# Editing a nanobody against a MarR family regulator from Akkermansia muciniphila

The target was a MarR family winged helix-turn-helix transcriptional regulator from *Akkermansia muciniphila*. Its site spanned helices, strands and adjoining loops, where aromatic side chains lay among lysines and arginines.

Target sequence: MSKESVNIHVNNYCQLRDKQYAVYTEYARKHGLTTKELFILDIIYFAQDGCTQAGICERLSATKQTVSAAIKKFWKLGYLSFEESKTDRRIRLIRFTAAGKEYVERIIPLPRRRKTTPWRN

Starting nanobody sequence: EVQLQASGGGLVQAGGSLRLSCAASGSTDDIFAMAWYRQSPGKERELVAKSDRVGTDYADSVKGRFTISNDAAKNTVDLQMNSLKPEDTAVYYCNAEYFDDDDPEYGYSQVWGQGTQVTVSS

Co-folded model of the target and the binder:
Amino acid sequence: MSKESVNIHVNNYCQLRDKQYAVYTEYARKHGLTTKELFILDIIYFAQDGCTQAGICERLSATKQTVSAAIKKFWKLGYLSFEESKTDRRIRLIRFTAAGKEYVERIIPLPRRRKTTPWRN
Amino acid sequence: EVQLQASGGGLVQAGGSLRLSCAASGSTDDIFAMAWYRQSPGKERELVAKSDRVGTDYADSVKGRFTISNDAAKNTVDLQMNSLKPEDTAVYYCNAEYFDDDDPEYGYSQVWGQGTQVTVSS
């Protein structure tokens, strides 16, 4: 594979990635969210065992200030609750309240829909 | 930055009642849960009751006898203890959990009030 062919492939990938991010940014804006807030909600929603602020920071390469501000905002809206971790009593696992789950399900598509649709058998 | 002041302990006969009160001061806007714990001599401190935005939670041993209530305007949490038994004898501690942006690992911290003795005589 030539160096020119490899460079063209990398450039095409970067353009596709940038277009995808722009779609997410516009979608978040339509729902009154920043892109980071949208991604934070997505992480919390799909965390089967709950998640921590530190875990969110790592997954998004986001600052503690950005994640903390989003968590406090959603908590003030009544969307989040905290549960003590069974393995470390100093850790709080972030979960949606019933109200939070209802809110986020209007925004974020569920993997269960792809698995359970009738046309998939 | 958050300080807790507990009160209301004392000596009471079995079957009696007491009301504990805990007042929070300082940066109280960041508190997301308040609780009462107790510790008998030689035993680990145990959760008695907890109140947060979702609701309340009680140890099995006190359900139906104790009621936790809070007043967000006054930043207080009270524990109404009814039908007291000798096994309820302990030092009771209030606890608050709050958002702590300066905590490098968890993002949350706890603070404890001083203990208040509850003694239930037979």

Every structure and binding outcome described here was computed rather than measured. Residues are numbered sequentially along each chain, without an antibody numbering scheme.

In the starting model, binder Phe32 in CDR1 and Phe99 in CDR3 rested against target Trp75 and Phe82, while Arg53 in CDR2 hydrogen-bonded to the target backbone. Binder Glu97 and Asp101 formed salt bridges with target Arg92 and Lys72, respectively. Each mutant was built from, and compared with, the parent sequence, meaning the best design at that point.

## I31F and Y108S

I31F and Y108S were evaluated together for their effect on binding, and the prediction was unfavorable. In CDR3, Tyr108 had lain against target Gln53, Phe82 and Arg92, whereas serine only grazed Arg92. Position 31 in CDR1 remained marginal to target Trp75. Lost packing may have contributed, but the edits were not separated.

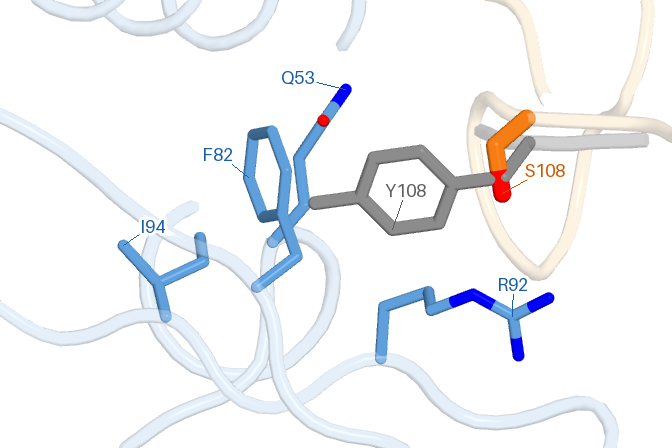
Y108S is shown near target Gln53, Phe82 and Arg92, with the old side chain gray, the new one orange and target residues blue. Throughout, dashed lines are the polar contacts of just the one model drawn; the text goes by what most predictions agree on, which may be fewer bonds.

## D30E and R53L

The complex bearing D30E and R53L was predicted to be far looser than with the parent sequence. Binder Arg53 had hydrogen-bonded to the backbone of target Trp75 and Lys76, while Asp30 in CDR1 scarcely reached target Lys72. The mutant could not be placed reliably, plausibly because a leucine side chain cannot donate those bonds.

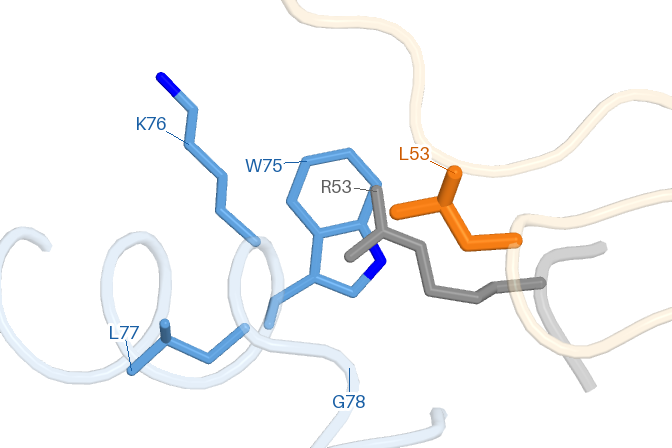
R53L is shown with target Trp75, Lys76, Leu77 and Gly78.

## F32L and E97V

The F32L/E97V mutant seemed, in the model, to bind about as strongly as the parent sequence, which was retained. Binder Leu32 preserved the contacts with target Trp75 and Phe82. Binder Val97 lay against target Arg92 in place of the salt bridge, and binder Phe99 gained contact with target Ile71. Added packing may have offset the lost charge pair.

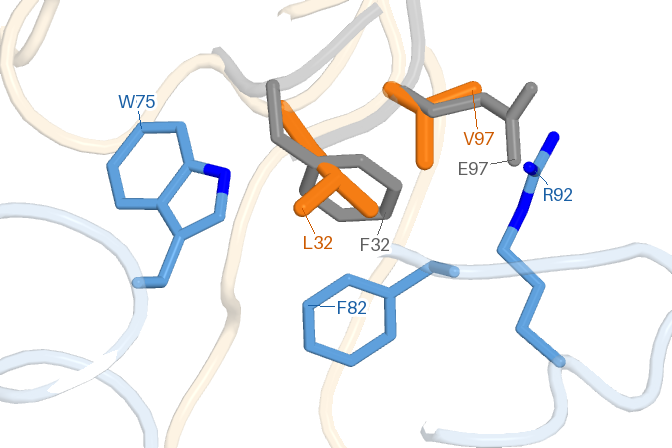
F32L and E97V are shown with target Trp75, Phe82 and Arg92.

## V54I and F99G

Bearing V54I and F99G, the binder was predicted to bind far less strongly, and no dependable pose emerged. Val54 in CDR2 had been peripheral, but binder Phe99 had nestled against target Lys72, Trp75 and Phe82. Glycine removes that nonpolar surface and makes a loop more flexible, so it was the likelier cause.

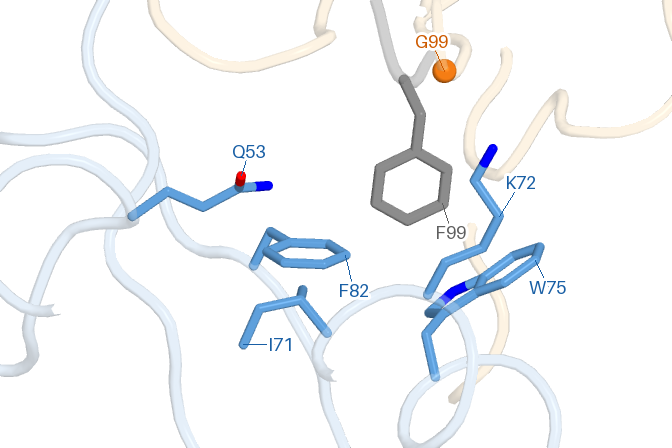
F99G, laid onto the earlier design's pose, is shown with target Lys72, Trp75 and Phe82.

## E97I, F99M and Q110L

The CDR3 edits E97I, F99M and Q110L were assessed jointly, and the computed effect was strongly unfavorable. They removed the charge that paired with target Arg92 and the ring beside target Trp75 and Phe82; binder Gln110 had only brushed Arg92. Flexible methionine may have replaced the ring poorly, although without a reliable pose the cause remained open.

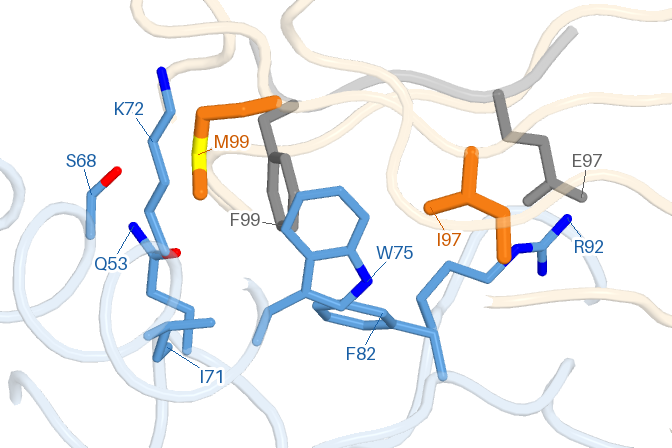
F99M and E97I are shown with target Lys72, Trp75, Phe82 and Arg92.

## F99L and Y108A

With F99L and Y108A, the complex was expected to be about as tight as before, and the parent sequence stayed. Binder Leu99 maintained contact with target Lys72, Trp75 and Phe82, suggesting that an aromatic ring was dispensable there. Binder Ala108 hardly reached target Arg92. New contacts may have compensated, including a salt bridge from binder Asp30 to target Lys76 and a hydrogen bond from binder Arg53 to the target Leu80 backbone.

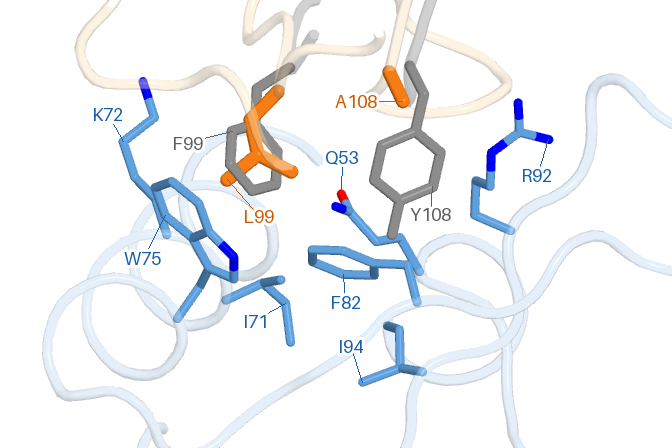
F99L and Y108A are shown with target Lys72, Trp75, Phe82 and Arg92.

## R53L and Y106P

Modelling suggested that the R53L/Y106P mutant bound far less strongly, and its placement was uncertain. In CDR3, Tyr106 had hydrogen-bonded to target Asp88 and Arg90, which a proline side chain cannot do. The binder also lost the arginine that held the backbone of target Trp75 and Lys76. This repeated setback implicated R53L without isolating it.

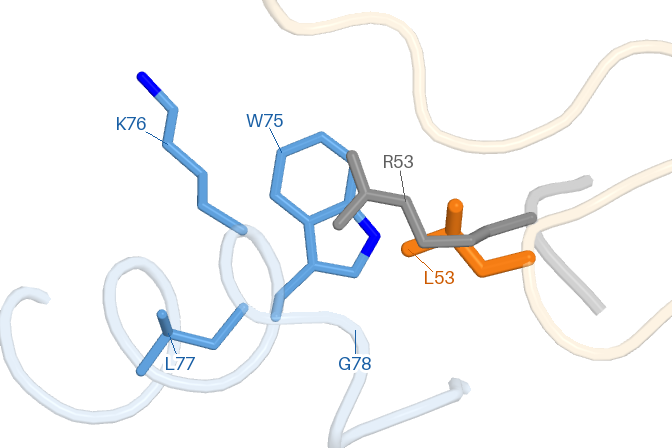
R53L is drawn beside target Trp75, Lys76 and Gly78.

## F32N and Y108R

Carrying F32N and Y108R, the binder had much weaker predicted binding and no trustworthy pose. Polar asparagine replaced a ring that had met target Trp75 and Phe82, and arginine brought positive charge to a position beside target Arg92. Poorer nonpolar contact, charge repulsion or both could have been responsible.

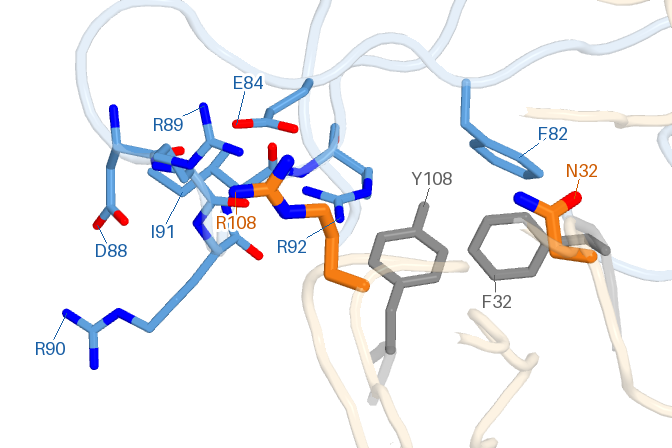
Y108R and F32N, laid onto the earlier design's pose, are shown with target Phe82, Arg90 and Arg92.

## D103N and Y108F

When D103N and Y108F were evaluated, the predicted effect was neutral, and neither was kept. Binder Phe108 still lay against target Phe82 and Arg92 but lost target Gln53, while position 103 in CDR3 remained at the fringe of target Lys64. The tyrosine hydroxyl therefore appeared to contribute little.

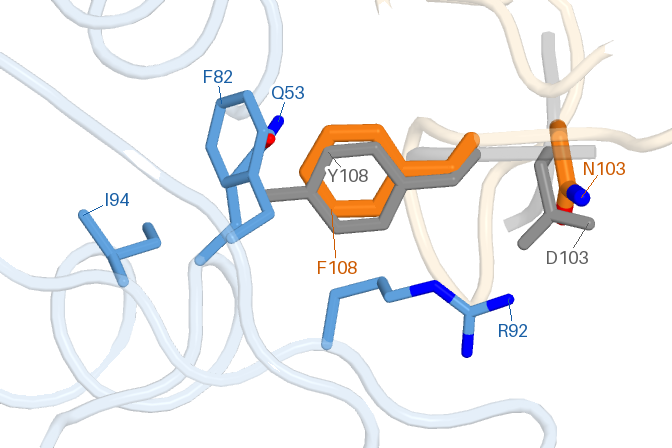
Y108F and D103N are shown with target Gln53, Phe82 and Arg92.

## D103E and Y108W

The complex formed with D103E and Y108W was predicted to be tighter, and this mutant became the parent sequence. Binder Trp108 exchanged the tyrosine's contacts with target Gln53 and Phe82 for packing and a backbone hydrogen bond at target Arg90, while keeping Arg92. Binder Glu103 made no persistent contact. The broad indole, which can donate a hydrogen bond and lie against arginines, was a plausible but unisolated source of the gain.

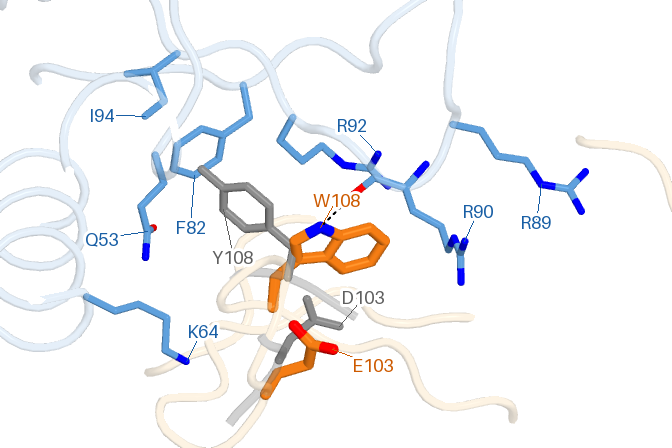
Y108W and D103E are shown with target Lys64, Arg90 and Arg92.

## F32G, E97V and D101E

The F32G/E97V/D101E mutant appeared from the predictions to bind far less strongly than the new parent sequence. No convincing pose was found. Glycine removed the side chain facing target Trp75 and Phe82, and glutamate lengthened one that had bonded to target Ser68 and Lys72. Since E97V had been tolerated earlier, these edits were the likelier causes.

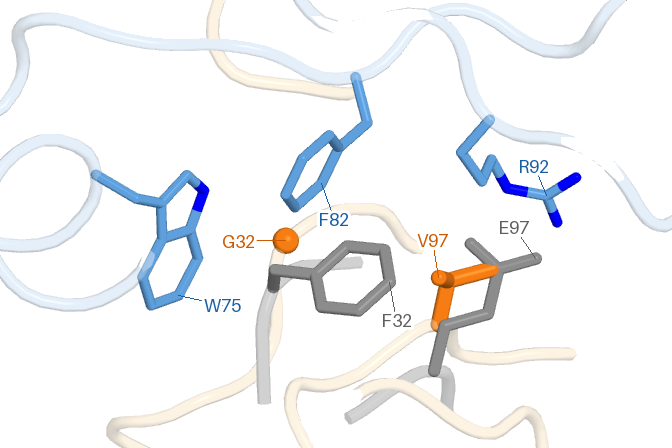
F32G and E97V are shown with target Trp75, Phe82 and Arg92.

## D30E, F32L and R53Q

Bearing D30E, F32L and R53Q, the binder was expected to bind less strongly. In the parent sequence, Asp30 now formed salt bridges with target Lys72 and Lys76; glutamate kept only the former. Binder Gln53 stayed against target Trp75, but the backbone hydrogen bond moved to target Leu80 and contact with Gly78 disappeared. Binder Leu32 retained its packing, which pointed to the other edits.

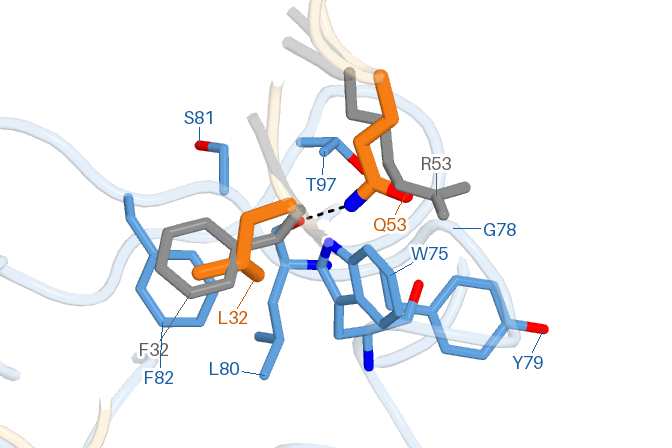
R53Q and F32L are shown with target Trp75, Gly78, Leu80 and Phe82.

## F32L, E97R and D101N

F32L, E97R and D101N were examined together, and the prediction was strongly unfavorable, with the pose unresolved. The binder lost its acidic partner for target Arg92, gaining a like charge instead, and asparagine could not sustain the salt bridge to target Lys72. Given the earlier tolerance of F32L, an electrostatic mismatch seemed the best explanation.

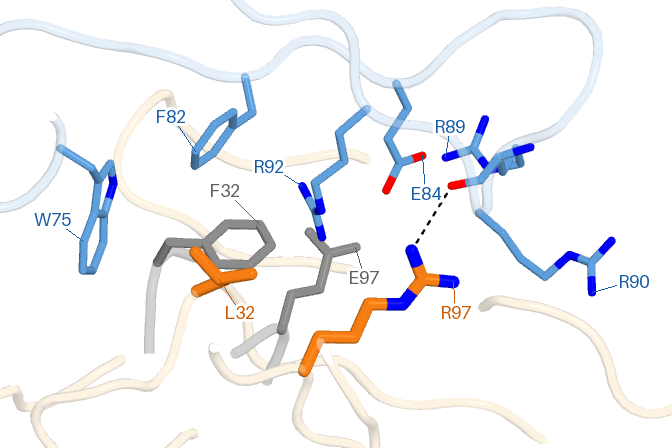
F32L and E97R are shown with target Trp75, Phe82, Arg90 and Arg92.

## D30S, F99R and Y106M

The complex containing D30S, F99R and Y106M was computed to be far looser, and its geometry was unreliable. Serine removed a charge paired with target Lys72 and Lys76, while methionine replaced a ring against target Arg90 and Ile91. Arginine at binder position 99 probably also suited its hydrophobic setting beside target Lys72 poorly.

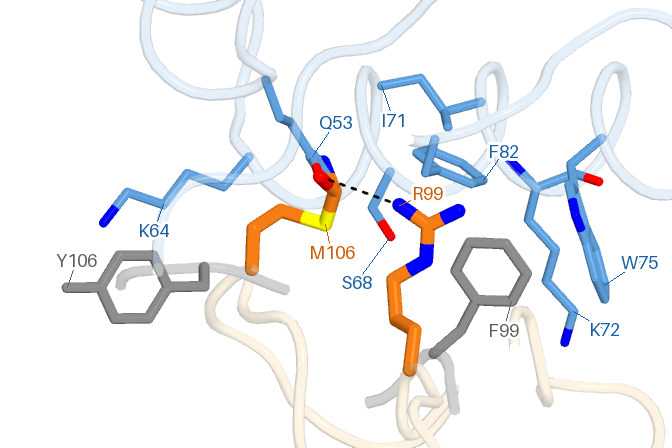
F99R and Y106M are shown with target Ile71, Lys72, Trp75 and Phe82.

## F99N and P104I

The modelled F99N/P104I mutant seemed to bind less strongly than the parent sequence. Binder Asn99 merely skimmed target Lys72, and the pose shifted. Position 104 in CDR3, formerly peripheral, now placed isoleucine against target Gln53, Ile71, Lys72 and Phe82. Binder Arg53 lost its hydrogen bond to target Trp75, and binder Tyr106 left target Arg90. Isoleucine apparently took over part of the vacated surface without making up for these losses.

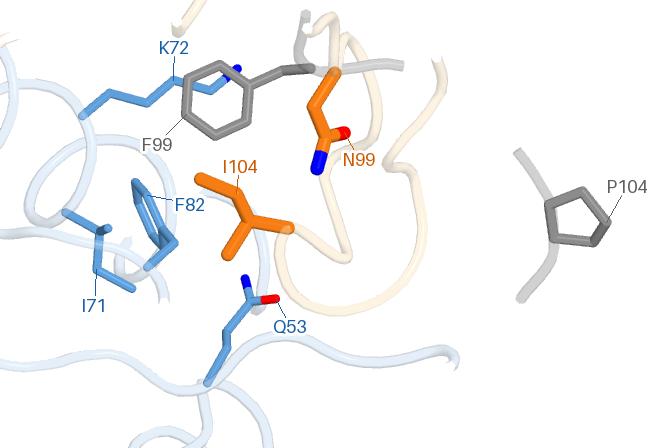
P104I and F99N are shown with target Gln53, Ile71, Lys72 and Phe82, with the old binder laid onto the new pose.

## D52V and G107S

With D52V and G107S, the binder was predicted to bind more strongly, and both edits entered the parent sequence. Gly107 in CDR3 had scarcely met target Gln53, whereas serine hydrogen-bonded to it and to target Lys64. Position 52 in CDR2 lost its faint contact with target Phe82. The small, polar serine thus offered the more direct explanation.

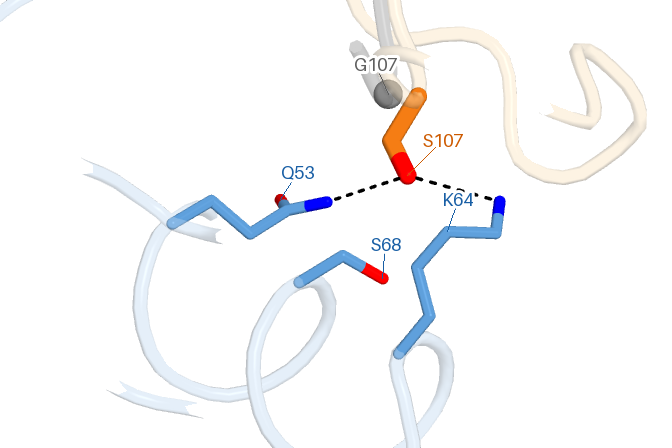
G107S is shown with target Gln53, Lys64 and Ser68.

## V52D, V54R and D57S

The CDR2 edits V52D, V54R and D57S were evaluated together; the prediction was favorable, and all were carried forward. Binder Val54 had rested on target Thr97, whereas the longer arginine hydrogen-bonded to the target Phe82 backbone and lay along Glu83. Binder Arg53 gained contacts with target Leu80, Ser81 and Thr97. The binder's restored Asp52 made only slight contact and Ser57 nothing lasting, so better engagement of the target strand probably explained the gain.

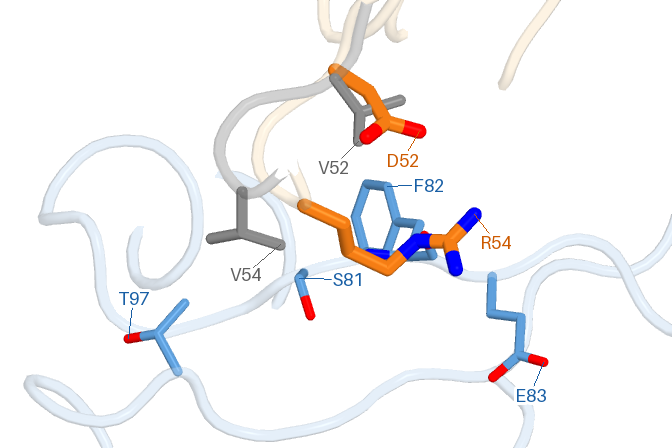
V54R and V52D are shown with target Ser81, Phe82, Glu83 and Thr97.

## R53I and R54V

The complex bearing R53I and R54V was predicted to be looser, and the parent sequence was retained. Binder Ile53 still met target Gly78, Ser81 and Thr97 but left Trp75, and binder Val54 made only glancing contact. Neither aliphatic side chain could replace the arginines' hydrogen bonds to the backbone of target Trp75, Leu80 and Phe82, which likely accounted for the decline.

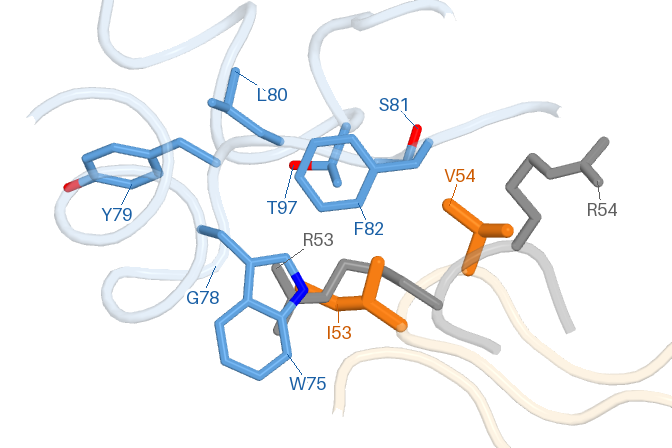
R53I and R54V are shown with target Trp75, Leu80, Ser81, Phe82 and Thr97.

## The resulting design and the target's preferences

The best design carried V54R, D57S, D103E, G107S and Y108W. It had a confidently modelled interface and was predicted to bind far better than the starting nanobody.

Final sequence: EVQLQASGGGLVQAGGSLRLSCAASGSTDDIFAMAWYRQSPGKERELVAKSDRRGTSYADSVKGRFTISNDAAKNTVDLQMNSLKPEDTAVYYCNAEYFDDDEPEYSWSQVWGQGTQVTVSS

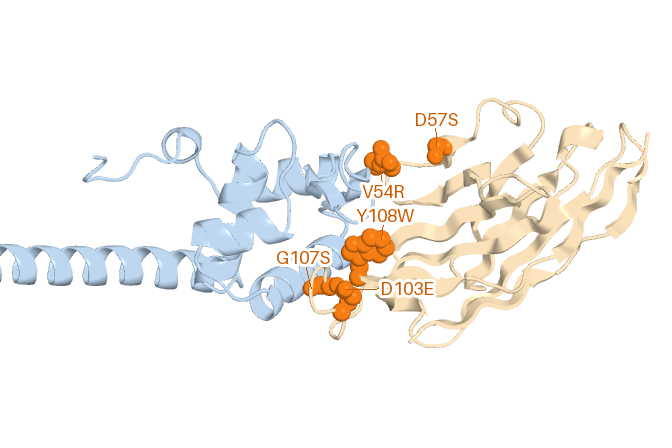
The whole final complex is shown with the target pale blue, the binder pale orange and side chains differing from the start as orange spheres.

The predictions favored hydrophobic side chains at binder positions 32 and 99, against target Trp75 and Phe82. Phenylalanine served at both, and leucine appeared tolerable at either. Around this center they favored hydrogen-bond donors: binder Arg53 and Arg54 for the target backbone, Ser107 for target Gln53, and Trp108 for the backbone of target Arg90, a residue also contacted by binder Tyr106. The binder's Asp30, Glu97 and Asp101 complemented target Lys72, Lys76 and Arg92, although valine could replace Glu97 in one combination.

The predictions disfavored mutants with glycine or polar residues at binder positions 32 and 99, methionine at 99, loss of arginine at 53, replacement of tyrosine at 106, or positive charge at 97 or 108 near target Arg92. Because every mutant combined edits, these preferences for individual positions remain inferences.